# Fitting a nanobody to a tryptophan-rich surface

This site posed a problem of mixed chemistry: how to cover a largely helical patch of aromatic and aliphatic side chains while accommodating the charges around it. The target was a bacterial conjugal transfer protein, and the binder was a nanobody. Every structure here, and every gain, loss or tie, was a computational estimate rather than a measurement.

Target sequence: MPVHLPPDLNQTRAVCIEAASARYQVPAALIRAVIRQENGCGKRGATNKNGTTDLGCMQINSSHLPWLRGYGITATLVQNDDCLNIQLGAYLLRRSLDAGPDFWRGVGGYNSGTYSAKKEAVNKHYRMQVWDHLVNIWQGR

Starting nanobody: EVQLVESGGGLVQTGDSLRLSCAASGSTVPFYLAAWFRQAPGKQRELVARVSDGGDTKYADFAKVRFTISRDTAKQTVYLQMSSLRPEDTAVYYCAVFTRSSDYWGQGTQVTVSS

Numbering runs sequentially along each chain, without an antibody scheme. Each candidate was built on the best design so far, the baseline, and compared with it.

## 1. S102G

We began in the binder's CDR3, where Ser102 had no steady contact with the target. So here's the deal with S102G: it was predicted to bind better, and it became the baseline. Glycine made no steady contact either, so the contacts offered no explanation. Its backbone freedom may have eased the loop.

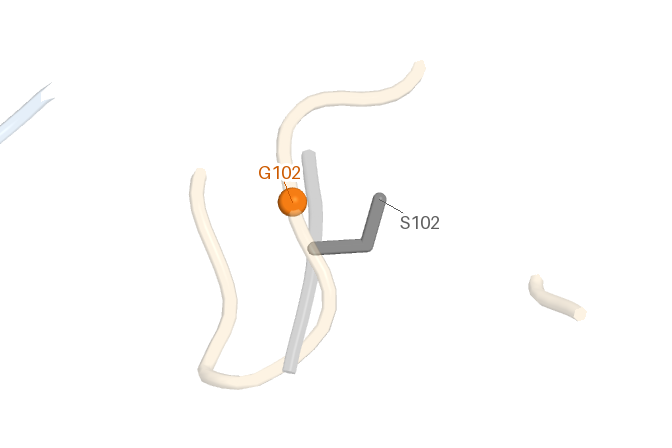
S102G, with no target residue near enough to draw; close-ups show old side chains in gray, new ones in orange and target residues in blue. The close-ups each come from a single predicted structure, whose polar contacts are dashed; the text counts only contacts that most of the models share.

## 2. F31L and F98I

The binder's Phe31, in CDR1, had no lasting contact, while its Phe98, in CDR3, lay against the target's Pro27, Phe103, Leu134 and Trp138. Honestly, this mutant looked like a step backward in the predictions, and it was dropped. Leu31 stayed unengaged, Ile98 kept all four partners, and the binder's Asp103 gained a hydrogen bond to target Trp138. None of that explained the decline.

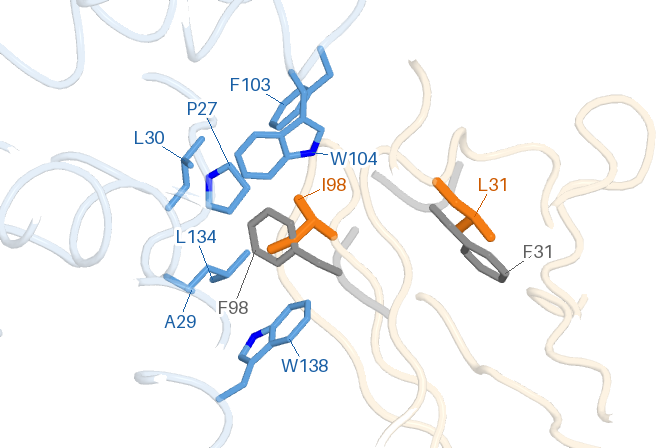
F98I and F31L, with target residues including Pro27, Phe103, Leu134 and Trp138.

## 3. A96V and F98Y

These changes replaced the binder's Phe98 and nearby Ala96, both resting on the target's Trp138. In this model, they left the binder far worse at binding, so the baseline stood. Val96 only grazed that tryptophan, and Tyr98 lost the target's Pro27 and Phe103. Extra bulk or a hydroxyl in greasy surroundings could have been responsible.

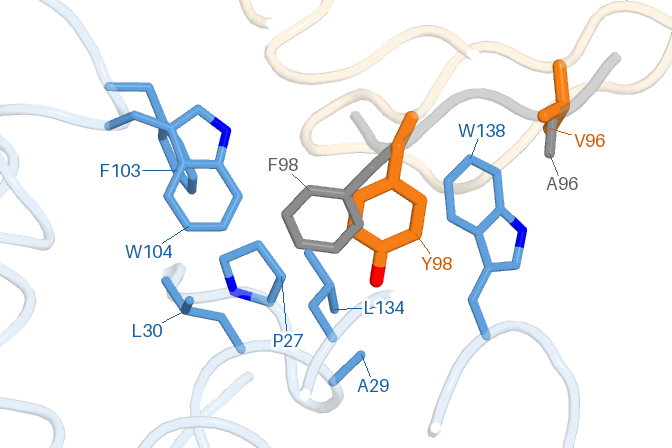
F98Y and A96V, with target residues including Pro27, Phe103, Leu134 and Trp138.

## 4. L33F and F98M

The binder's Leu33, in CDR1, touched the target's Trp131 and Trp138, which Phe98 also touched. Note the result for this pair: predicted affinity improved, and both changes were carried forward. Phe33 added the target's Leu134 and Val135, while Met98 gave up Phe103 but kept its other partners. A ring and a flexible chain may have shared this hydrophobic surface better, though neither could be credited alone.

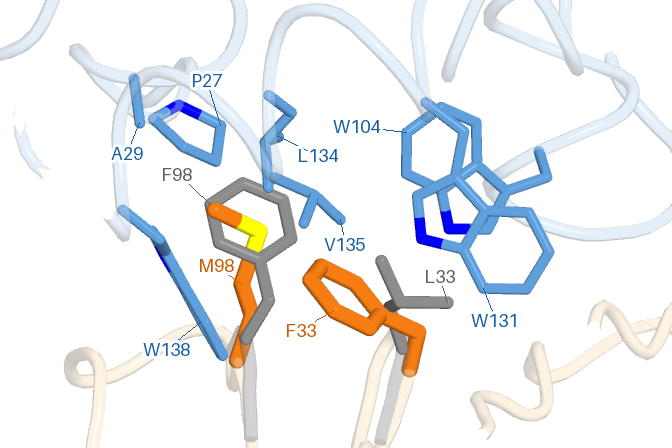
F98M and L33F, with target residues including Pro27, Trp131, Leu134, Val135 and Trp138.

## 5. K58Y

In CDR2, the binder's Lys58 leaned on the target's Met128 and formed a salt bridge with Asp132. I'd call K58Y a loser for predicted binding, and lysine stayed. Tyrosine found no steady partner, so the likely cost was giving up both interactions without a local replacement.

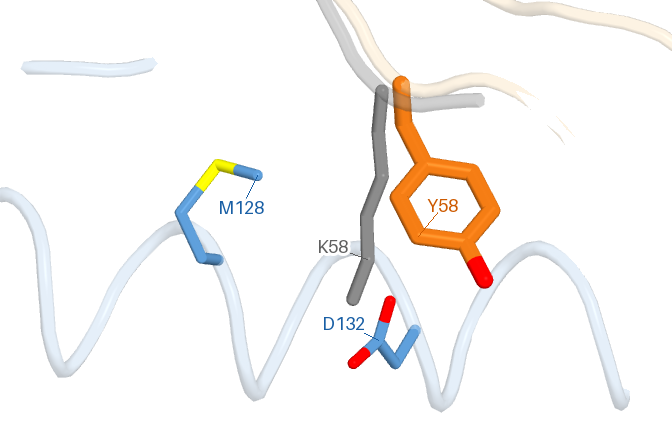
K58Y, with the target's Met128 and Asp132.

## 6. R50E

The binder's Arg50, also in CDR2, paired with the target's Asp132 and touched Trp131 and Val135. Here's the deal with R50E: it was predicted to bind about the same, and the baseline remained. Glutamate lost the salt bridge but lay against target Trp131 and hydrogen-bonded to it. That bond, with fresh packing elsewhere, may have offset the charge reversal.

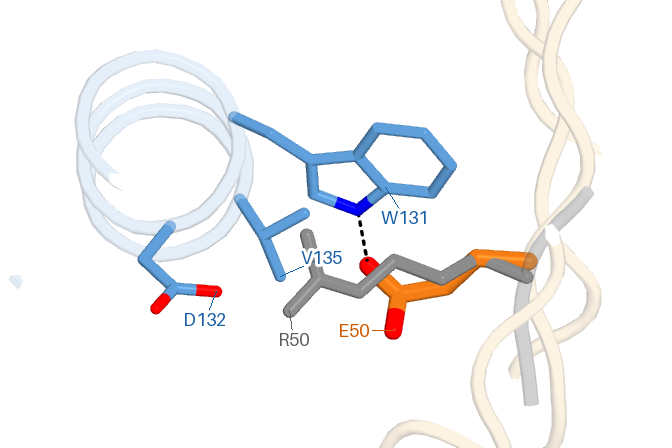
R50E, with the target's Trp131, Asp132 and Val135.

## 7. P30R and F33L

In CDR1, the binder's Pro30 held no steady contact, whereas Phe33 covered the target's Trp131, Leu134, Val135 and Trp138. Honestly, the modelled mutant looked like a wash, and it was not kept. Arg30 found no partner, and Leu33 traded the target's Leu134 and Val135 for Trp104. Unless the two changes cancelled out, position 33 did not require a ring.

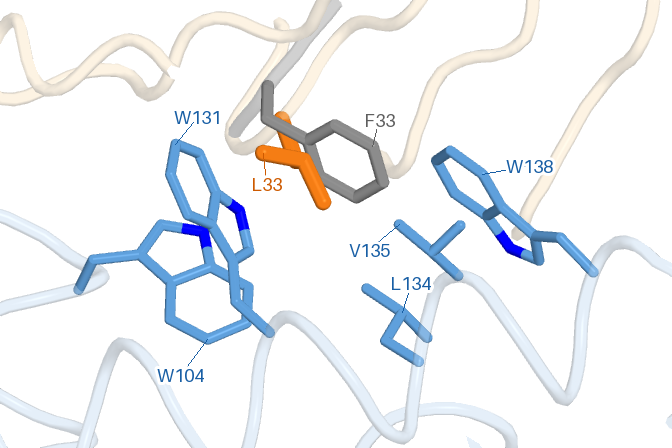
F33L, with the target's Trp104, Trp131, Leu134, Val135 and Trp138.

## 8. R50I and S52M

This candidate replaced the binder's Arg50, partner of target Asp132, and its CDR2 neighbor Ser52, which touched the target's Trp104 and Trp131. In this model, binding became far worse, and both changes were discarded. Ile50 retained only Trp131, and Met52 kept both tryptophans. Elsewhere, the binder's Tyr32 and Asp53 lost hydrogen bonds to the target's Trp104 and Phe103. Since R50E had tolerated losing the salt bridge, I suspected that the new hydrophobic pair fitted poorly.

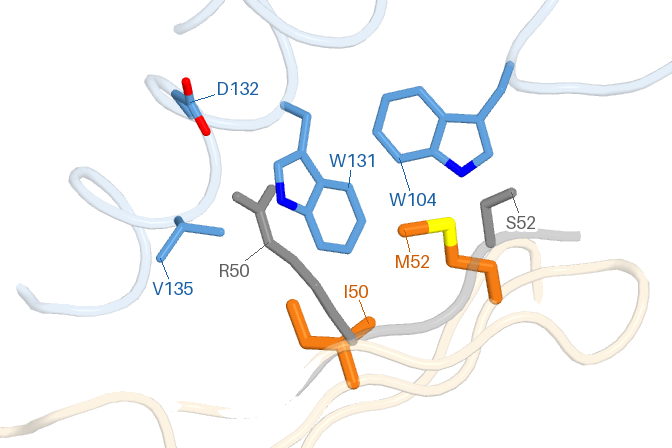
R50I and S52M, with the target's Trp104, Trp131, Asp132 and Val135.

## 9. T57F and M98K

The binder's Thr57, in CDR2, just brushed the target's Met128, while Met98 sat against Pro27, Leu134 and Trp138. Note that these changes weakened predicted affinity, so neither was kept. Phe57 only skimmed the target's Met128 and Trp131, and Lys98 held Leu134 alone. A charge among nonpolar side chains was the likelier problem, although it was not tested separately.

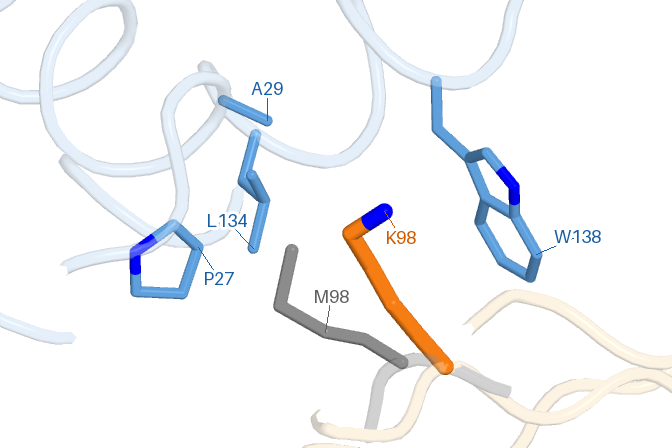
M98K, with the target's Pro27, Ala29, Leu134 and Trp138.

## 10. D103N

The binder's Asp103, in CDR3, both rested on and hydrogen-bonded to the target's Trp138. I'd call D103N neutral for predicted binding, and aspartate stayed. Asparagine kept the packing without the hydrogen bond, suggesting that neither the bond nor the charge mattered much in this baseline.

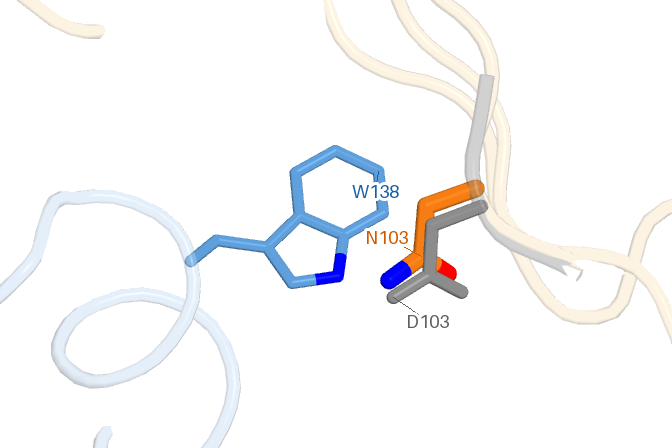
D103N, with the target's Trp138.

## 11. V97P

The binder's Val97, in CDR3, made only glancing contact with the target's Trp138. So here's the deal with V97P: it was predicted to bind far worse, and it was set aside. Proline packed against that tryptophan, but the nanobody shifted, and its Tyr32 lost the target's Pro27, Phe103 and the hydrogen bond to Trp104. Proline's constrained backbone, which lacks an amide hydrogen, probably distorted the base of the loop.

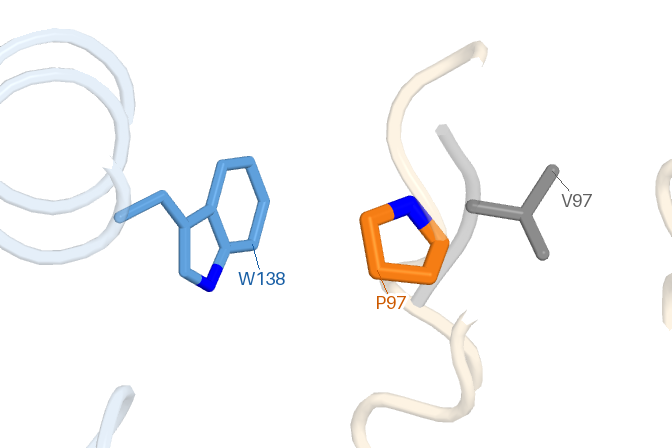
V97P, with the target's Trp138.

## 12. F33Y

This change added a hydroxyl to the binder's Phe33, which spanned the target's Trp131, Leu134, Val135 and Trp138. Honestly, the prediction looked like a large step backward, and phenylalanine stayed. Tyr33 lost target Val135 and picked up Trp104. Leucine had shifted similarly without evident harm, so the likelier cost was burying a hydroxyl with no hydrogen bond to the target.

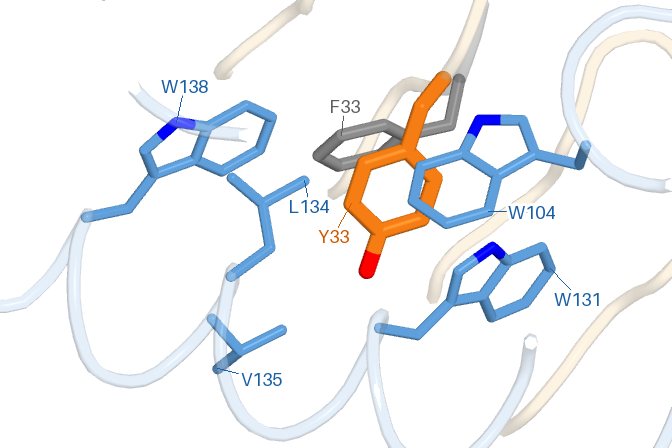
F33Y, with the target's Trp104, Trp131, Leu134, Val135 and Trp138.

## 13. D56H and M98V

The binder's Asp56, in CDR2, formed a salt bridge with the target's Arg127 and touched Met128, while Met98 met Pro27, Leu134 and Trp138. In this model, the pair left the binder better at binding, and it became the baseline. His56 exchanged its old partners for target Trp131, and Val98 swapped Pro27 for Phe103. Better packing may have outweighed the lost salt bridge, but the two contributions could not be separated.

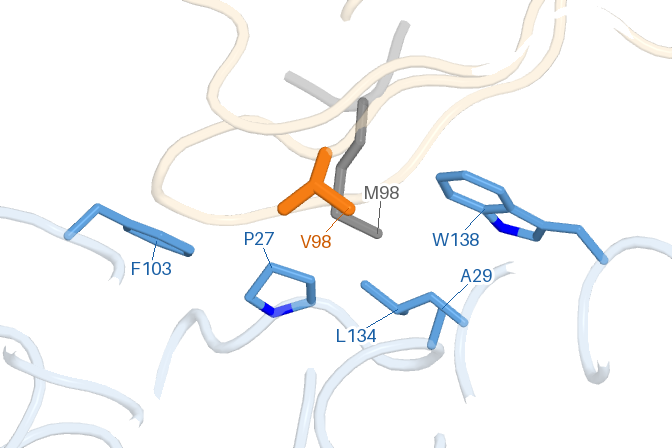
M98V, with the target's Pro27, Ala29, Phe103, Leu134 and Trp138.

## 14. A96M and R100E

In CDR3, the binder's Ala96 sat on the target's Trp138. Its Arg100 formed a salt bridge with target Asp98 and a backbone hydrogen bond to Arg94, despite their like charges. Note that these changes sharply weakened predicted affinity and were dropped. The nanobody shifted, and neither new residue held a steady contact. Crowding at 96 would fit the earlier A96V candidate, but placing an acid near target Asp98 could also have hurt.

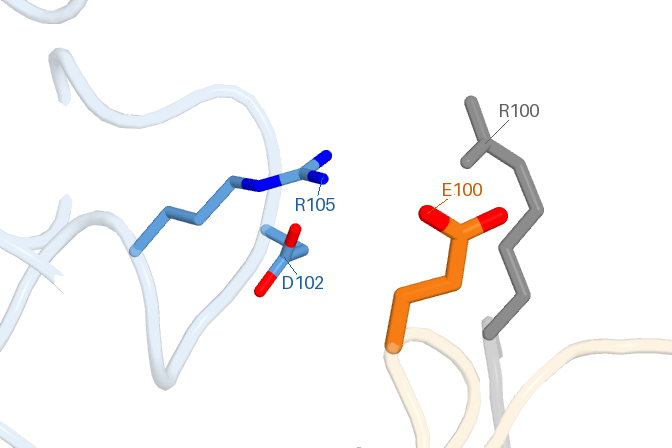
R100E, with the old binder laid onto the new pose and the target's Asp102 and Arg105 drawn.

## 15. Y32W and S101T

The binder's Tyr32, in CDR1, lay against the target's Phe103 and Trp104, with a backbone hydrogen bond to the latter. Its Ser101, in CDR3, touched target Gln25. I'd call this pair a heavy loser for predicted binding, and the baseline stood. The nanobody could not be placed reliably, so its contacts were unknown. An oversized ring at 32 was only a guess at the cause.

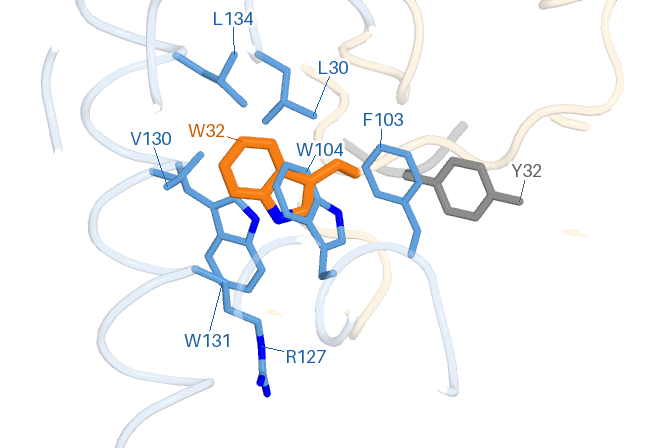
Y32W, with the variant laid onto the earlier design's pose and target residues including Phe103, Trp104 and Trp131 drawn.

## 16. Y32F and S52R

Here the binder's Tyr32, against the target's Phe103 and Trp104, changed along with Ser52, which touched Trp131. The deal with this variant was that it was predicted to bind worse, so it was not kept. Both replacements preserved those contacts, but the binder's His56 lost target Trp131 and its Lys58 lost the Asp132 salt bridge. The long arginine may have disturbed its CDR2 neighbors, though the missing hydroxyl could also have mattered.

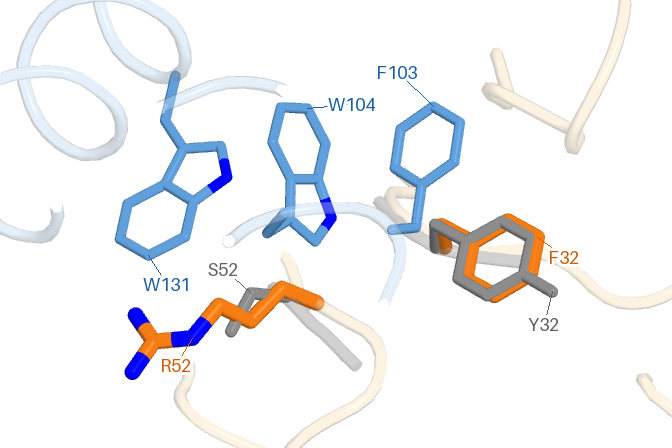
Y32F and S52R, with the target's Phe103, Trp104 and Trp131.

## What the target asked of a binder

The best design came from candidate 13 and carried L33F, D56H, F98V and S102G. It was predicted to bind far better than the start, with a confidently modelled interface.

Final nanobody: EVQLVESGGGLVQTGDSLRLSCAASGSTVPFYFAAWFRQAPGKQRELVARVSDGGHTKYADFAKVRFTISRDTAKQTVYLQMSSLRPEDTAVYYCAVVTRSGDYWGQGTQVTVSS

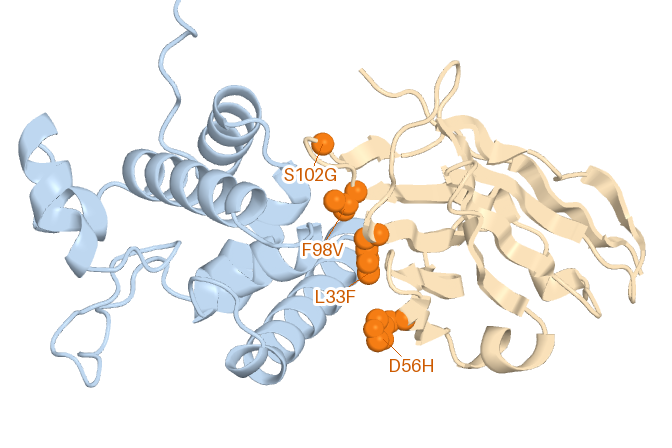
The final complex, with the target in pale blue, the binder in pale orange and side chains differing from the start as orange spheres.

The predictions favored nonpolar cover for the target's Phe103, Trp104, Trp131, Leu134, Val135 and Trp138. Binder positions 33 and 98 carried much of it, supported by framework Phe37, Leu47 and Trp105. Phenylalanine or leucine suited 33. Valine and methionine at 98 appeared in improved candidates, but isoleucine did not, so hydrophobicity alone was no guarantee.

Around that core, the predictions favored keeping the binder's Tyr32 against target Phe103 and Trp104, small residues at 52 and 96, and glycine at 102. Salt bridges varied in value: binder Lys58 with target Asp132 seemed worth keeping, as possibly did Arg100 with Asp98, while those from binder positions 50 and 56 seemed expendable.

The clearest things to avoid were a hydroxyl on the ring at 33 and proline at 97. Polar groups at 98 and extra bulk at 32, 52 or 96 also looked unfavorable, although that evidence came only from paired changes.